Ranked variants of a minibinder against a B30.2/SPRY domain-containing protein

The target is a B30.2/SPRY domain-containing protein from Lepidosauria.

Target sequence: MPVEQANVTLDPDTAHPDFTLSEDRKSARCGDVRKDLPDNPERFDAKYCVLGCEGFTTGRHYWEVEMQESRHWIVGVARESVKRKGWFCFNPEEGIWAVGQRGDQCQAYTSPETLLSLSSHLKRIRLFLDCTGGQVAFFNADTGASIFTFPPVSFPQERIRPWFWVGIGSQITLFPLRDVE

Starting binder sequence: NAREFIDEIAEIVKELLFPKLPGPLSEKQKKRRIEKFRRALEAFMKSEKGGEFLENLDEEVIEEFFRELIELIKEVSGLSYEEAKEIVREARRR

Backbone model:
Amino acid sequence: MPVEQANVTLDPDTAHPDFTLSEDRKSARCGDVRKDLPDNPERFDAKYCVLGCEGFTTGRHYWEVEMQESRHWIVGVARESVKRKGWFCFNPEEGIWAVGQRGDQCQAYTSPETLLSLSSHLKRIRLFLDCTGGQVAFFNADTGASIFTFPPVSFPQERIRPWFWVGIGSQITLFPLRDVE
Amino acid sequence: NAREFIDEIAEIVKELLFPKLPGPLSEKQKKRRIEKFRRALEAFMKSEKGGEFLENLDEEVIEEFFRELIELIKEVSGLSYEEAKEIVREARRR
């Protein structure tokens, strides 16, 4: 089966109120100012998270996320029904499959967490999702080196969406950039 | 009781956290980081795990609570683990 590059955009209805999303919905930054946004059911209200608009139930997909010099980011996928409100842990039991960096510590969000040794030059990650095969894997987008591959995943019967956490003062950017009309 | 203990610790942490916030932040930005801490702690205490601490704050559970508090401070402040740990240690002394 062919692997298709997904054109992921950030879903503003899910974004934590502390986020600023770019106009093309390709970048998210977590800042100090909380926005006066609706408290709709799908919005994350405690954890600094946002979902991609796209959701997948079949096929093989990849997209890339650039974190540049940011030191507080987590990227992955989540089930559609992932918790939105309150405080919760990030792990596959909660429907999240992700890797990230918190300051100087890098890890895969397994249960328990798996420490990772990431290159100091890592600037962009390629995420790979195989819905049918049950695979979530992460690669250095510049070198192709594997960062982490989750054990085989039995996905729930629901959409799997790109998922992001961005710490205060950090920013992520999705690739490919905005589509041509 | 457990809620009063946690509320007292939280006020001390806010007092200790303010002067230690990282980077060149204005006073207004520092106050916003303190508010983020308050909101995060409230969200944590309303969670299933936070509720467990409110029901049973014995010696073993208290140590786990302080470990979670260190992580919560790190998440909302941008401080290092060692900086957050020192704030919690000082708050415990009071």
């Amino acid at each position: 089966m062919p692997v298709e590059q997904a054109n992921v955009t950030l879903d503003p209805d899910t974004a934590h109120p502390d986020f600023t999303l770019s106009e093309d919905r390709k970048s998210a930054r977590c800042g100090d100012v909380r926005k006066d946004l609706p408290d709709n059911p799908e919005r994350f209200d405690a954890k600094y998270c946002v979902l991609g608009c796209e959701g997948f139930t079949t096929g093989r997909h990849y997209w890339e996320v650039e974190m540049q010099e940011s030191r507080h980011w987590i990227v992955g996928v989540a089930r559609e029904s992932v918790k939105r409100k309150g405080w919760f842990c990030f792990n596959p039991e909660e429907g999240i499959w992700a890797v990230g960096q918190r300051g100087d510590q890098c890890q895969a969000y397994t249960s328990p967490e798996t420490l990772l040794s990431l290159s100091s030059h890592l600037k962009r990650i390629r995420l790979f999702l195989d819905c049918t095969g049950g695979q979530v894997a992460f690669f250095n987008a510049d070198t192709g080196a594997s960062i982490f591959t989750f054990p085989p995943v039995s996905f729930p019967q629901e959409r799997i969406r790109p998922w992001f956490w961005v710490g205060i003062g950090s920013q992520i950017t999705l690739f490919p950039l905005r589509d041509v009309e | 009781n457990a809620r009063e203990f946690i509320d007292e610790i939280a006020e001390i942490v806010k007092e200790l956290l303010f002067p230690k916030l990282p980077g060149p932040l204005s006073e207004k930005q520092k106050k916003r980081r303190i508010e983020k801490f308050r909101r995060a702690l409230e969200a944590f205490m309303k969670s299933e795990k936070g509720g467990e601490f409110l029901e049973n704050l014995d010696e073993e559970v208290i140590e786990e609570f302080f470990r979670e508090l260190i992580e919560l401070i790190k998440e909302v402040s941008g401080l290092s683990y060692e900086e957050a740990k020192e704030i919690v240690r000082e708050a415990r002394r009071r």

None of these binders has been made or assayed, and all structures and effects on binding are computed predictions.

Round 1 applies K36G/E75N to the starting design. Binder Lys36, in helix 2, forms a salt bridge with target Asp18, hydrogen-bonds to the Gly31 backbone and lies against Asp32 and Ile168. Binder Glu75, in helix 4, pairs with target Lys47, contacts Trp87 and hydrogen-bonds to Trp165. In the complex, the change is predicted to be strongly affinity-reducing. No reliable pose emerges, plausibly because both salt bridges are removed.

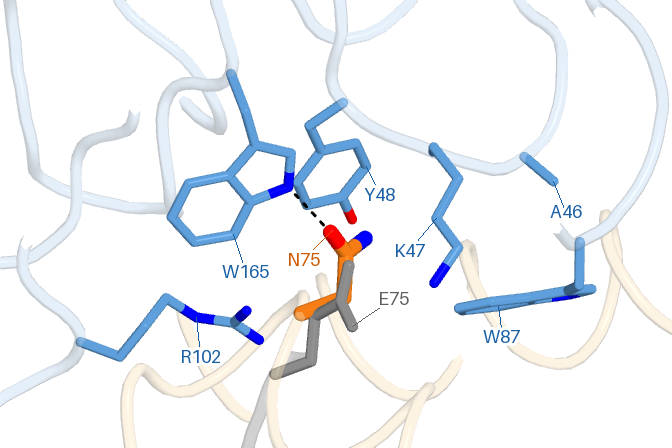
E75N is shown with the old side chain in gray, the new one in orange and target residues, including Lys47, Trp87 and Trp165, in blue. In every panel, a dashed line is a polar contact in that particular model; some don't hold up in repeat predictions, and the text doesn't count them.

Round 2 makes K36A alone, replacing the binder lysine that reaches target Asp18. Due to this mutation, the predicted interaction is undermined. The binder's placement is again uncertain, which suggests that the lysine's charge and reach matter even with Glu75 intact.

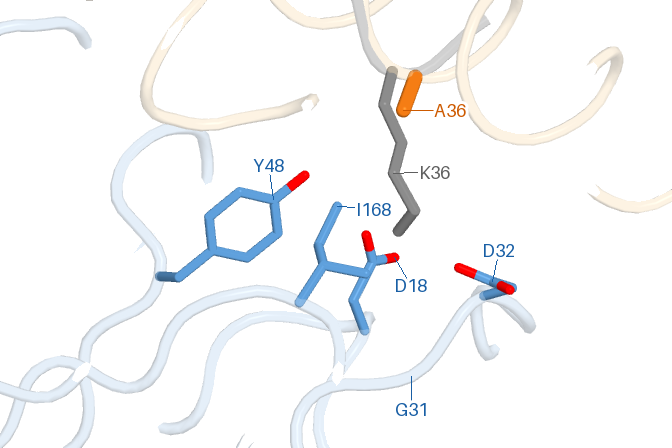
K36A is shown with target Asp18, Asp32 and Ile168.

Round 3 introduces G78E at a binder loop position with no consistent target contact. Predicted binding is improved, and the variant becomes the running best. Glu78 only grazes target His72, Ile168 and Gly169. Elsewhere, binder Lys49 and Glu68 meet target Trp87 and binder Glu71 pairs with target Arg102, while binder Glu75 loses its Trp87 contact and Trp165 hydrogen bond. The benefit may come from this wider resettling.

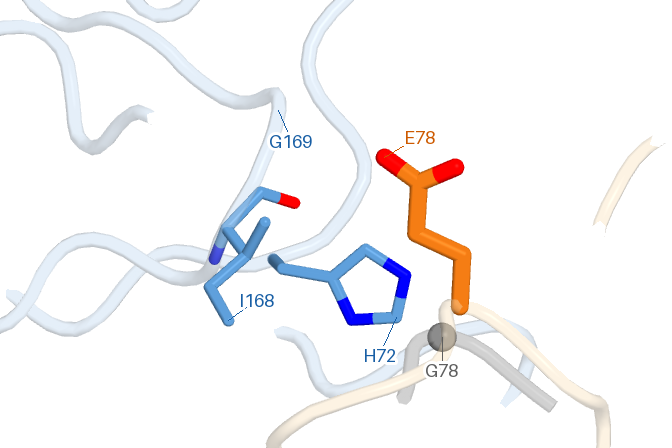
G78E is shown with target His72, Ile168 and Gly169.

Round 4 tests F44L/K74L. Binder Phe44, in helix 2, rests on target Trp87, and binder Lys74, in helix 4, just reaches target Arg102. As modeled, the pair appears to impair binding severely. There is no dependable pose, and this round alone cannot assign the loss to either mutation.

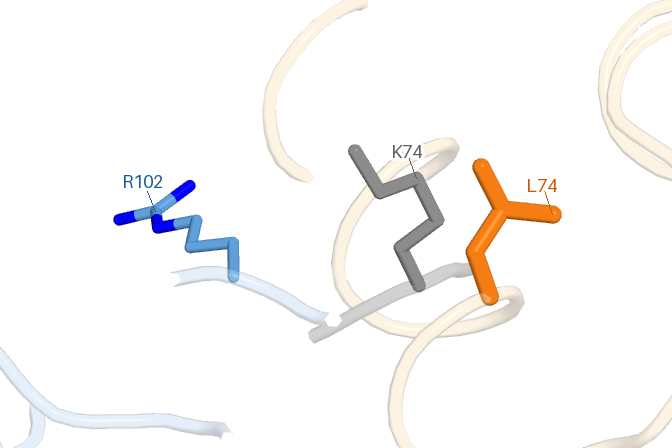
K74L is shown with target Arg102.

Round 5 isolates F44L, removing the binder's aromatic ring beside target Trp87. The prediction classes it as strongly affinity-reducing. No convincing pose is found, so in this background the smaller leucine may support the tryptophan too poorly.

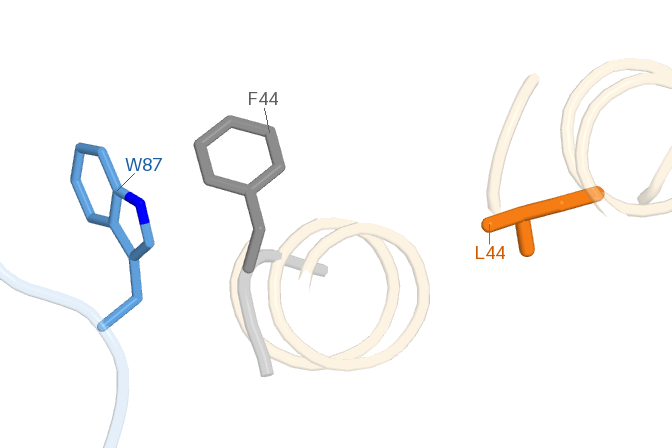
F44L, overlaid on the earlier design's pose, is shown with target Trp87.

Round 6 makes K74R, changing the binder lysine that brushes target Arg102. The predicted interface is likely much worse than that of the running best. The variant cannot be placed reliably, but a bulkier cation beside the target arginine is a plausible cause.

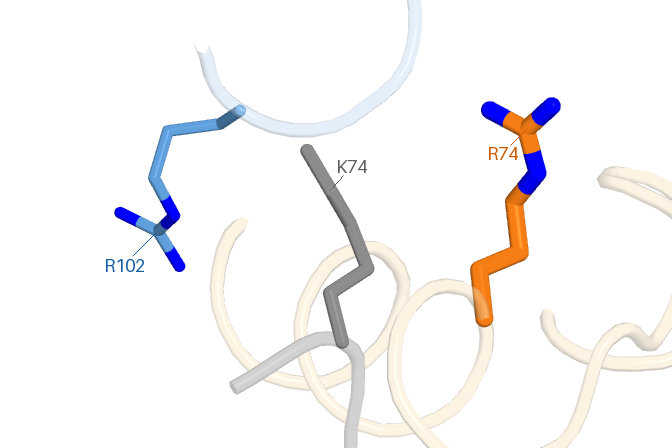
K74R, overlaid on the earlier design's pose, is shown with target Arg102.

Round 7 tests E68D in helix 4, where binder Glu68 lies against target Trp87 and hydrogen-bonds to it. For the complex, this is a predicted affinity-reducing change. Asp68 hardly reaches the ring, binder Ser47 and Lys49 lose contact with it, and binder Lys36 loses a hydrogen bond to the target Asp32 backbone. The shorter side chain probably loosens the packing around Trp87.

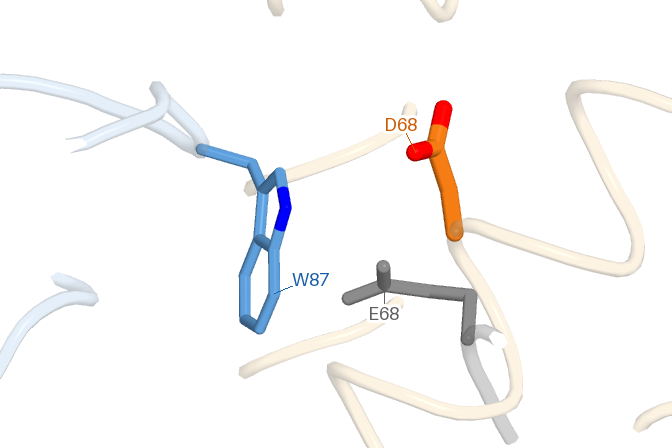
E68D is shown with target Trp87.

Round 8 applies E71T/E78M. Binder Glu71, in helix 4, forms a salt bridge with target Arg102, and binder Glu78 skims target His72, Ile168 and Gly169. With these mutations, the modeled interaction is weakened. Met78 settles against His72 and binder Glu75 pairs with target Lys47, but Thr71 scarcely meets Arg102. The lost salt bridge may outweigh the gains, although neither mutation is isolated.

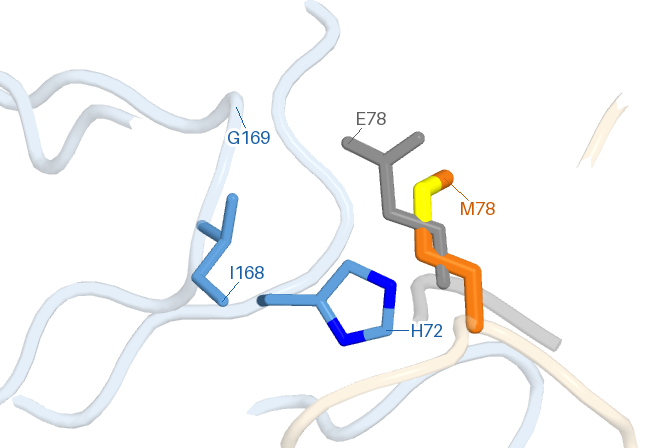
E78M is shown with target His72, Ile168 and Gly169.

Round 9 tests P19E/E68I. Binder Pro19, in helix 1, has no stable target contact, while binder Glu68 touches and hydrogen-bonds to target Trp87. In terms of predicted binding, the variant is improved, and both mutations are kept. Glu19 remains off the interface, Ile68 lies against Trp87, and binder Glu75 gains the salt bridge with target Lys47. Nonpolar packing may suit the indole better than a hydrogen bond, though a contribution from P19E cannot be excluded.

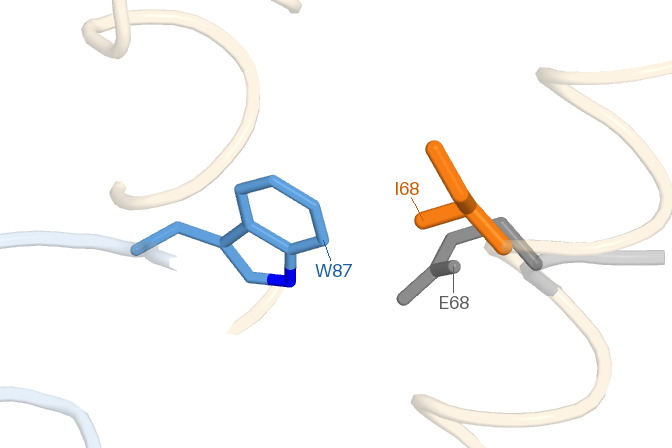
E68I is shown with target Trp87.

Round 10 introduces Q29K/E75W. Binder Gln29, in helix 2, lightly touches target Asp32, and binder Glu75 pairs with target Lys47. In the model, the combination appears to impair binding greatly. No trustworthy pose results. Trading the carboxylate for a large ring is a likely cause, but Q29K may share responsibility.

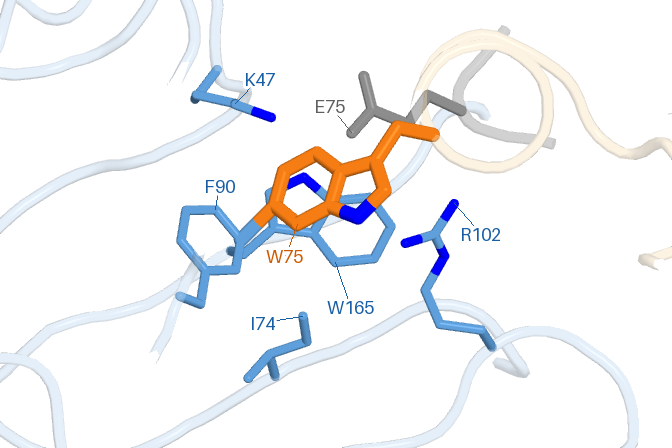
E75W is shown with target Lys47, Arg102 and Trp165.

Round 11 makes R33K/K36H in helix 2. Binder Arg33 and Lys36 form salt bridges with target Asp32 and Asp18, respectively, and both contact Ile168. The lysine also hydrogen-bonds to the target backbone at Gly31 and Asp32. The mutant is classed by prediction as strongly affinity-reducing. Its pose is unresolved, perhaps because histidine, shorter and mostly neutral, serves this acidic patch poorly. The effect of R33K is not separated.

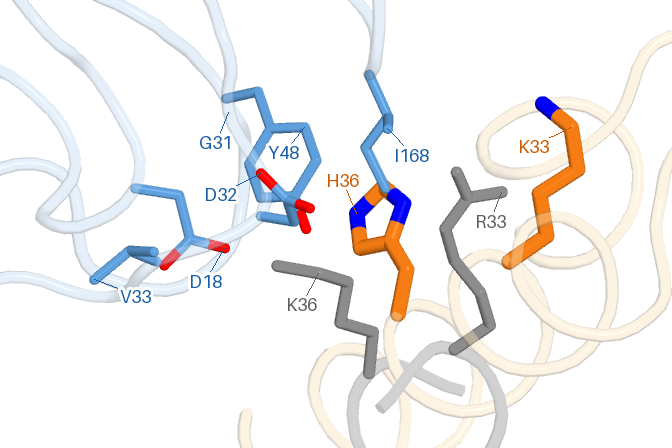
R33K/K36H is shown with target Asp18, Asp32 and Ile168.

Round 12 tests L25F/K74F. Binder Leu25 lies in a loop without lasting target contact, and binder Lys74 grazes target Arg102. The predicted interface is likely about equal to that of the running best, which is retained. Phe25 stays clear of the target, while Phe74 rests on target His72 and Arg102. Binder Glu75 and Glu78 gain contact with target Trp165 and Ile168, respectively, but binder Lys36 loses its bond to target Gly31. These changes may offset one another.

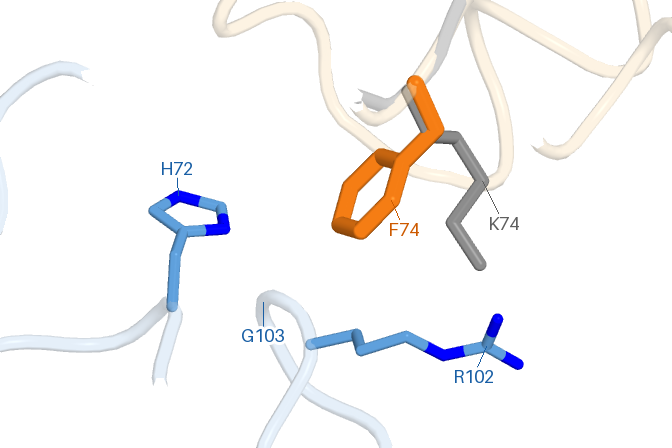
K74F is shown with target His72, Arg102 and Gly103.

Round 13 applies K36R/R39F. Binder Lys36 engages target Asp18 and the Gly31 and Asp32 backbone, while binder Arg39, in helix 2, lies against the like-charged target Arg34. In the complex, the change is expected to reduce affinity sharply. Arg36 keeps the Asp18 salt bridge but exchanges the backbone hydrogen bonds for a bond to target Tyr48, and Phe39 rests on Arg34. Charge alone may not suffice at position 36, although the phenylalanine could also be responsible.

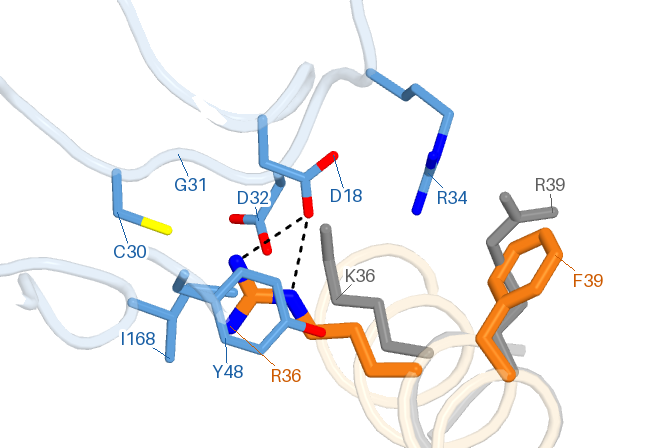
K36R/R39F is shown with target Asp18, Arg34, Tyr48 and Ile168.

Round 14 makes K74L alone, replacing the binder lysine at the edge of target Arg102. Owing to this mutation, the predicted interaction is reinforced, and the variant becomes the running best. Leu74 only brushes target His72 and Arg102, but binder Glu75 now meets target Trp165 and the backbone of binder Tyr81 hydrogen-bonds to target Asp104. Relief of charge repulsion probably helps, though the neutral result with L25F/K74F suggests that shape also counts.

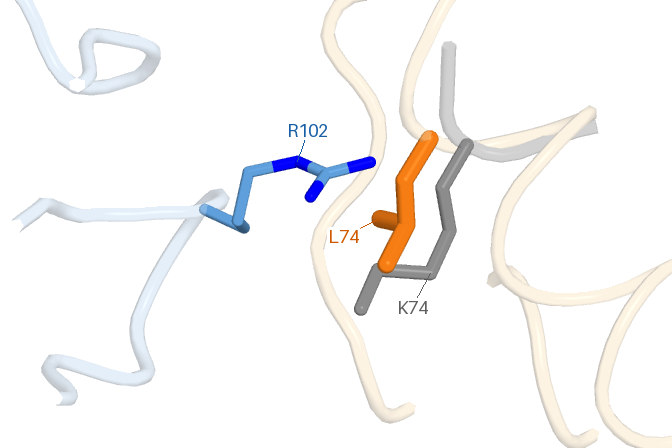
K74L is shown with target Arg102.

Round 15 tests R39L/F44L. Binder Arg39 sits near the positive charge of target Arg34, and binder Phe44 contacts target Trp87. As modeled, the pair appears to enhance binding, and both mutations are carried forward. Leu39 makes no consistent contact, and Leu44 lies against Trp87. Binder Arg32 gains a salt bridge with target Asp32 and contact with Val33, and binder Glu75 bonds backbone to backbone with target Ile168, while binder Lys36 loses its bonds to the target backbone. Since F44L alone fares badly in round 5, removal of the repulsion at Arg34, or the mutations kept since then, may be what accommodates it.

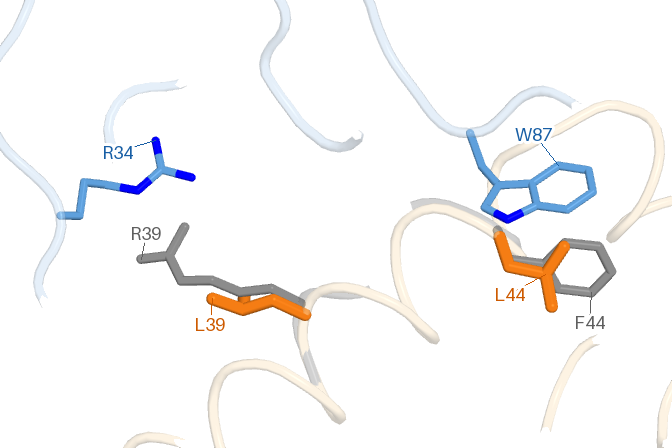
R39L/F44L is shown with target Arg34 and Trp87.

Round 16 introduces E75L/S80R. Binder Glu75 pairs with target Lys47, contacts Tyr48 and Trp165, and shares a backbone hydrogen bond with Ile168. Binder Ser80, in a loop, skims target Gly103 and Asp104. The computed classification is strongly affinity-reducing. No reliable pose is obtained. Loss of the carboxylate would fit rounds 1 and 10, but here too a second mutation is present.

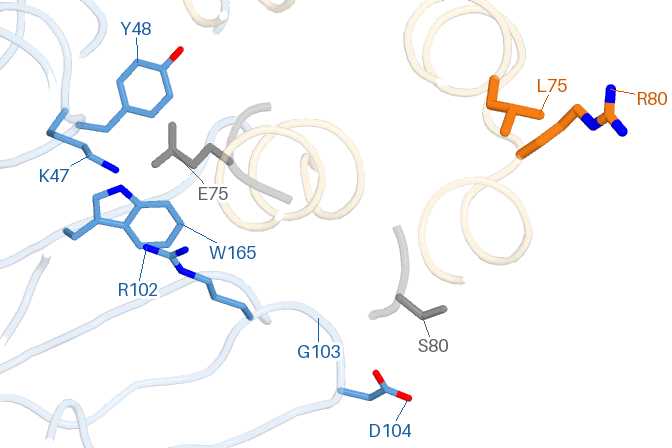
E75L/S80R, overlaid on the earlier design's pose, is shown with target Lys47, Tyr48, Asp104 and Trp165.

Round 17 makes E82Q in helix 5, where binder Glu82 marginally contacts target Asp104. The predicted interface is likely on a par with that of the running best, and the mutation is not kept. Gln82 makes the same faint contact, suggesting that charge matters little here.

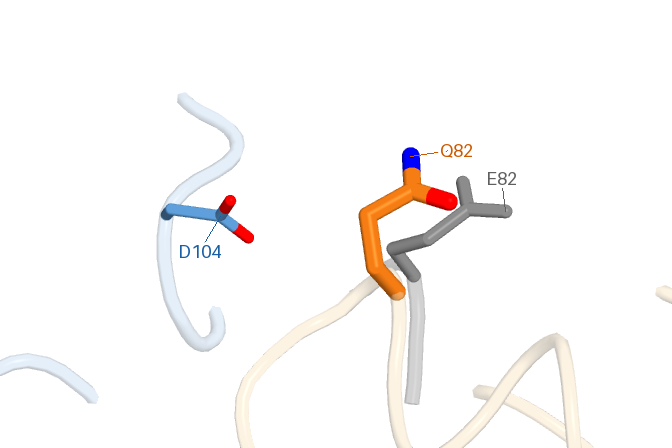
E82Q is shown with target Asp104.

Round 18 applies E71P/L74A. Binder Glu71 forms a salt bridge with target Arg102, while binder Leu74 now rests on target His72 and Arg102 and makes a backbone hydrogen bond to the histidine. For the complex, the change is predicted to be strongly affinity-reducing. Pro71 hardly reaches Arg102, and Ala74 has no stable contact. Binder Glu75 pairs with Arg102 but loses target Tyr48 and Ile168, binder Val76 also leaves Ile168, and binder Lys36 regains its bond to the target Asp32 backbone. Proline may distort helix 4, and the small alanine probably adds to the loss.

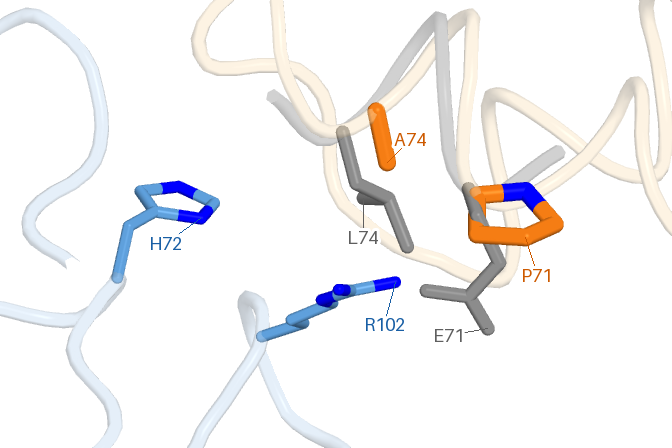
E71P/L74A is shown with target His72 and Arg102.

The best design overall is the round 15 variant, which carries P19E/R39L/F44L/E68I/K74L/G78E. It ranks far above the start in predicted binding, and its interface is modeled with confidence.

Final binder sequence: NAREFIDEIAEIVKELLFEKLPGPLSEKQKKRRIEKFRLALEALMKSEKGGEFLENLDEEVIEEFFRILIELILEVSELSYEEAKEIVREARRR

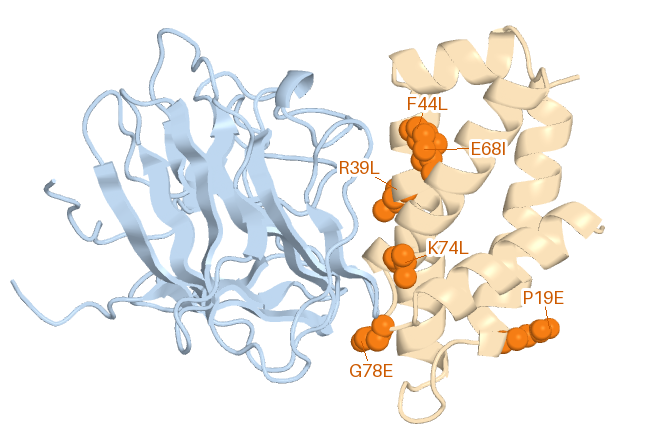
The final complex is shown with the target in pale blue, the binder in pale orange and the side chains that differ from the start as orange spheres.

Against this target, the predictions favor a binder whose helices 2 and 4 match the charges around Trp87. On helix 2, binder Arg32 and Arg33 pair with target Asp32, and Lys36 pairs with target Asp18. Lysine is preferred at position 36, where every variant carrying a replacement ranks lower. On helix 4, binder Glu71 and Glu75 answer target Arg102 and Lys47, and variants lacking either glutamate rank lower, although neither is mutated alone.

Target Trp87 appears best served by nonpolar side chains at binder positions 44 and 68, supported by Ser47 and Lys49. Leucine at 44 is accommodated only in the later background that includes Leu39. Uncharged residues are favored at binder positions 39 and 74, near target Arg34 and Arg102, with the clearest evidence for Leu74. The predictions argue against positive charges facing those arginines, a short aspartate at 68, the loss of the main salt bridges and, probably, proline within helix 4.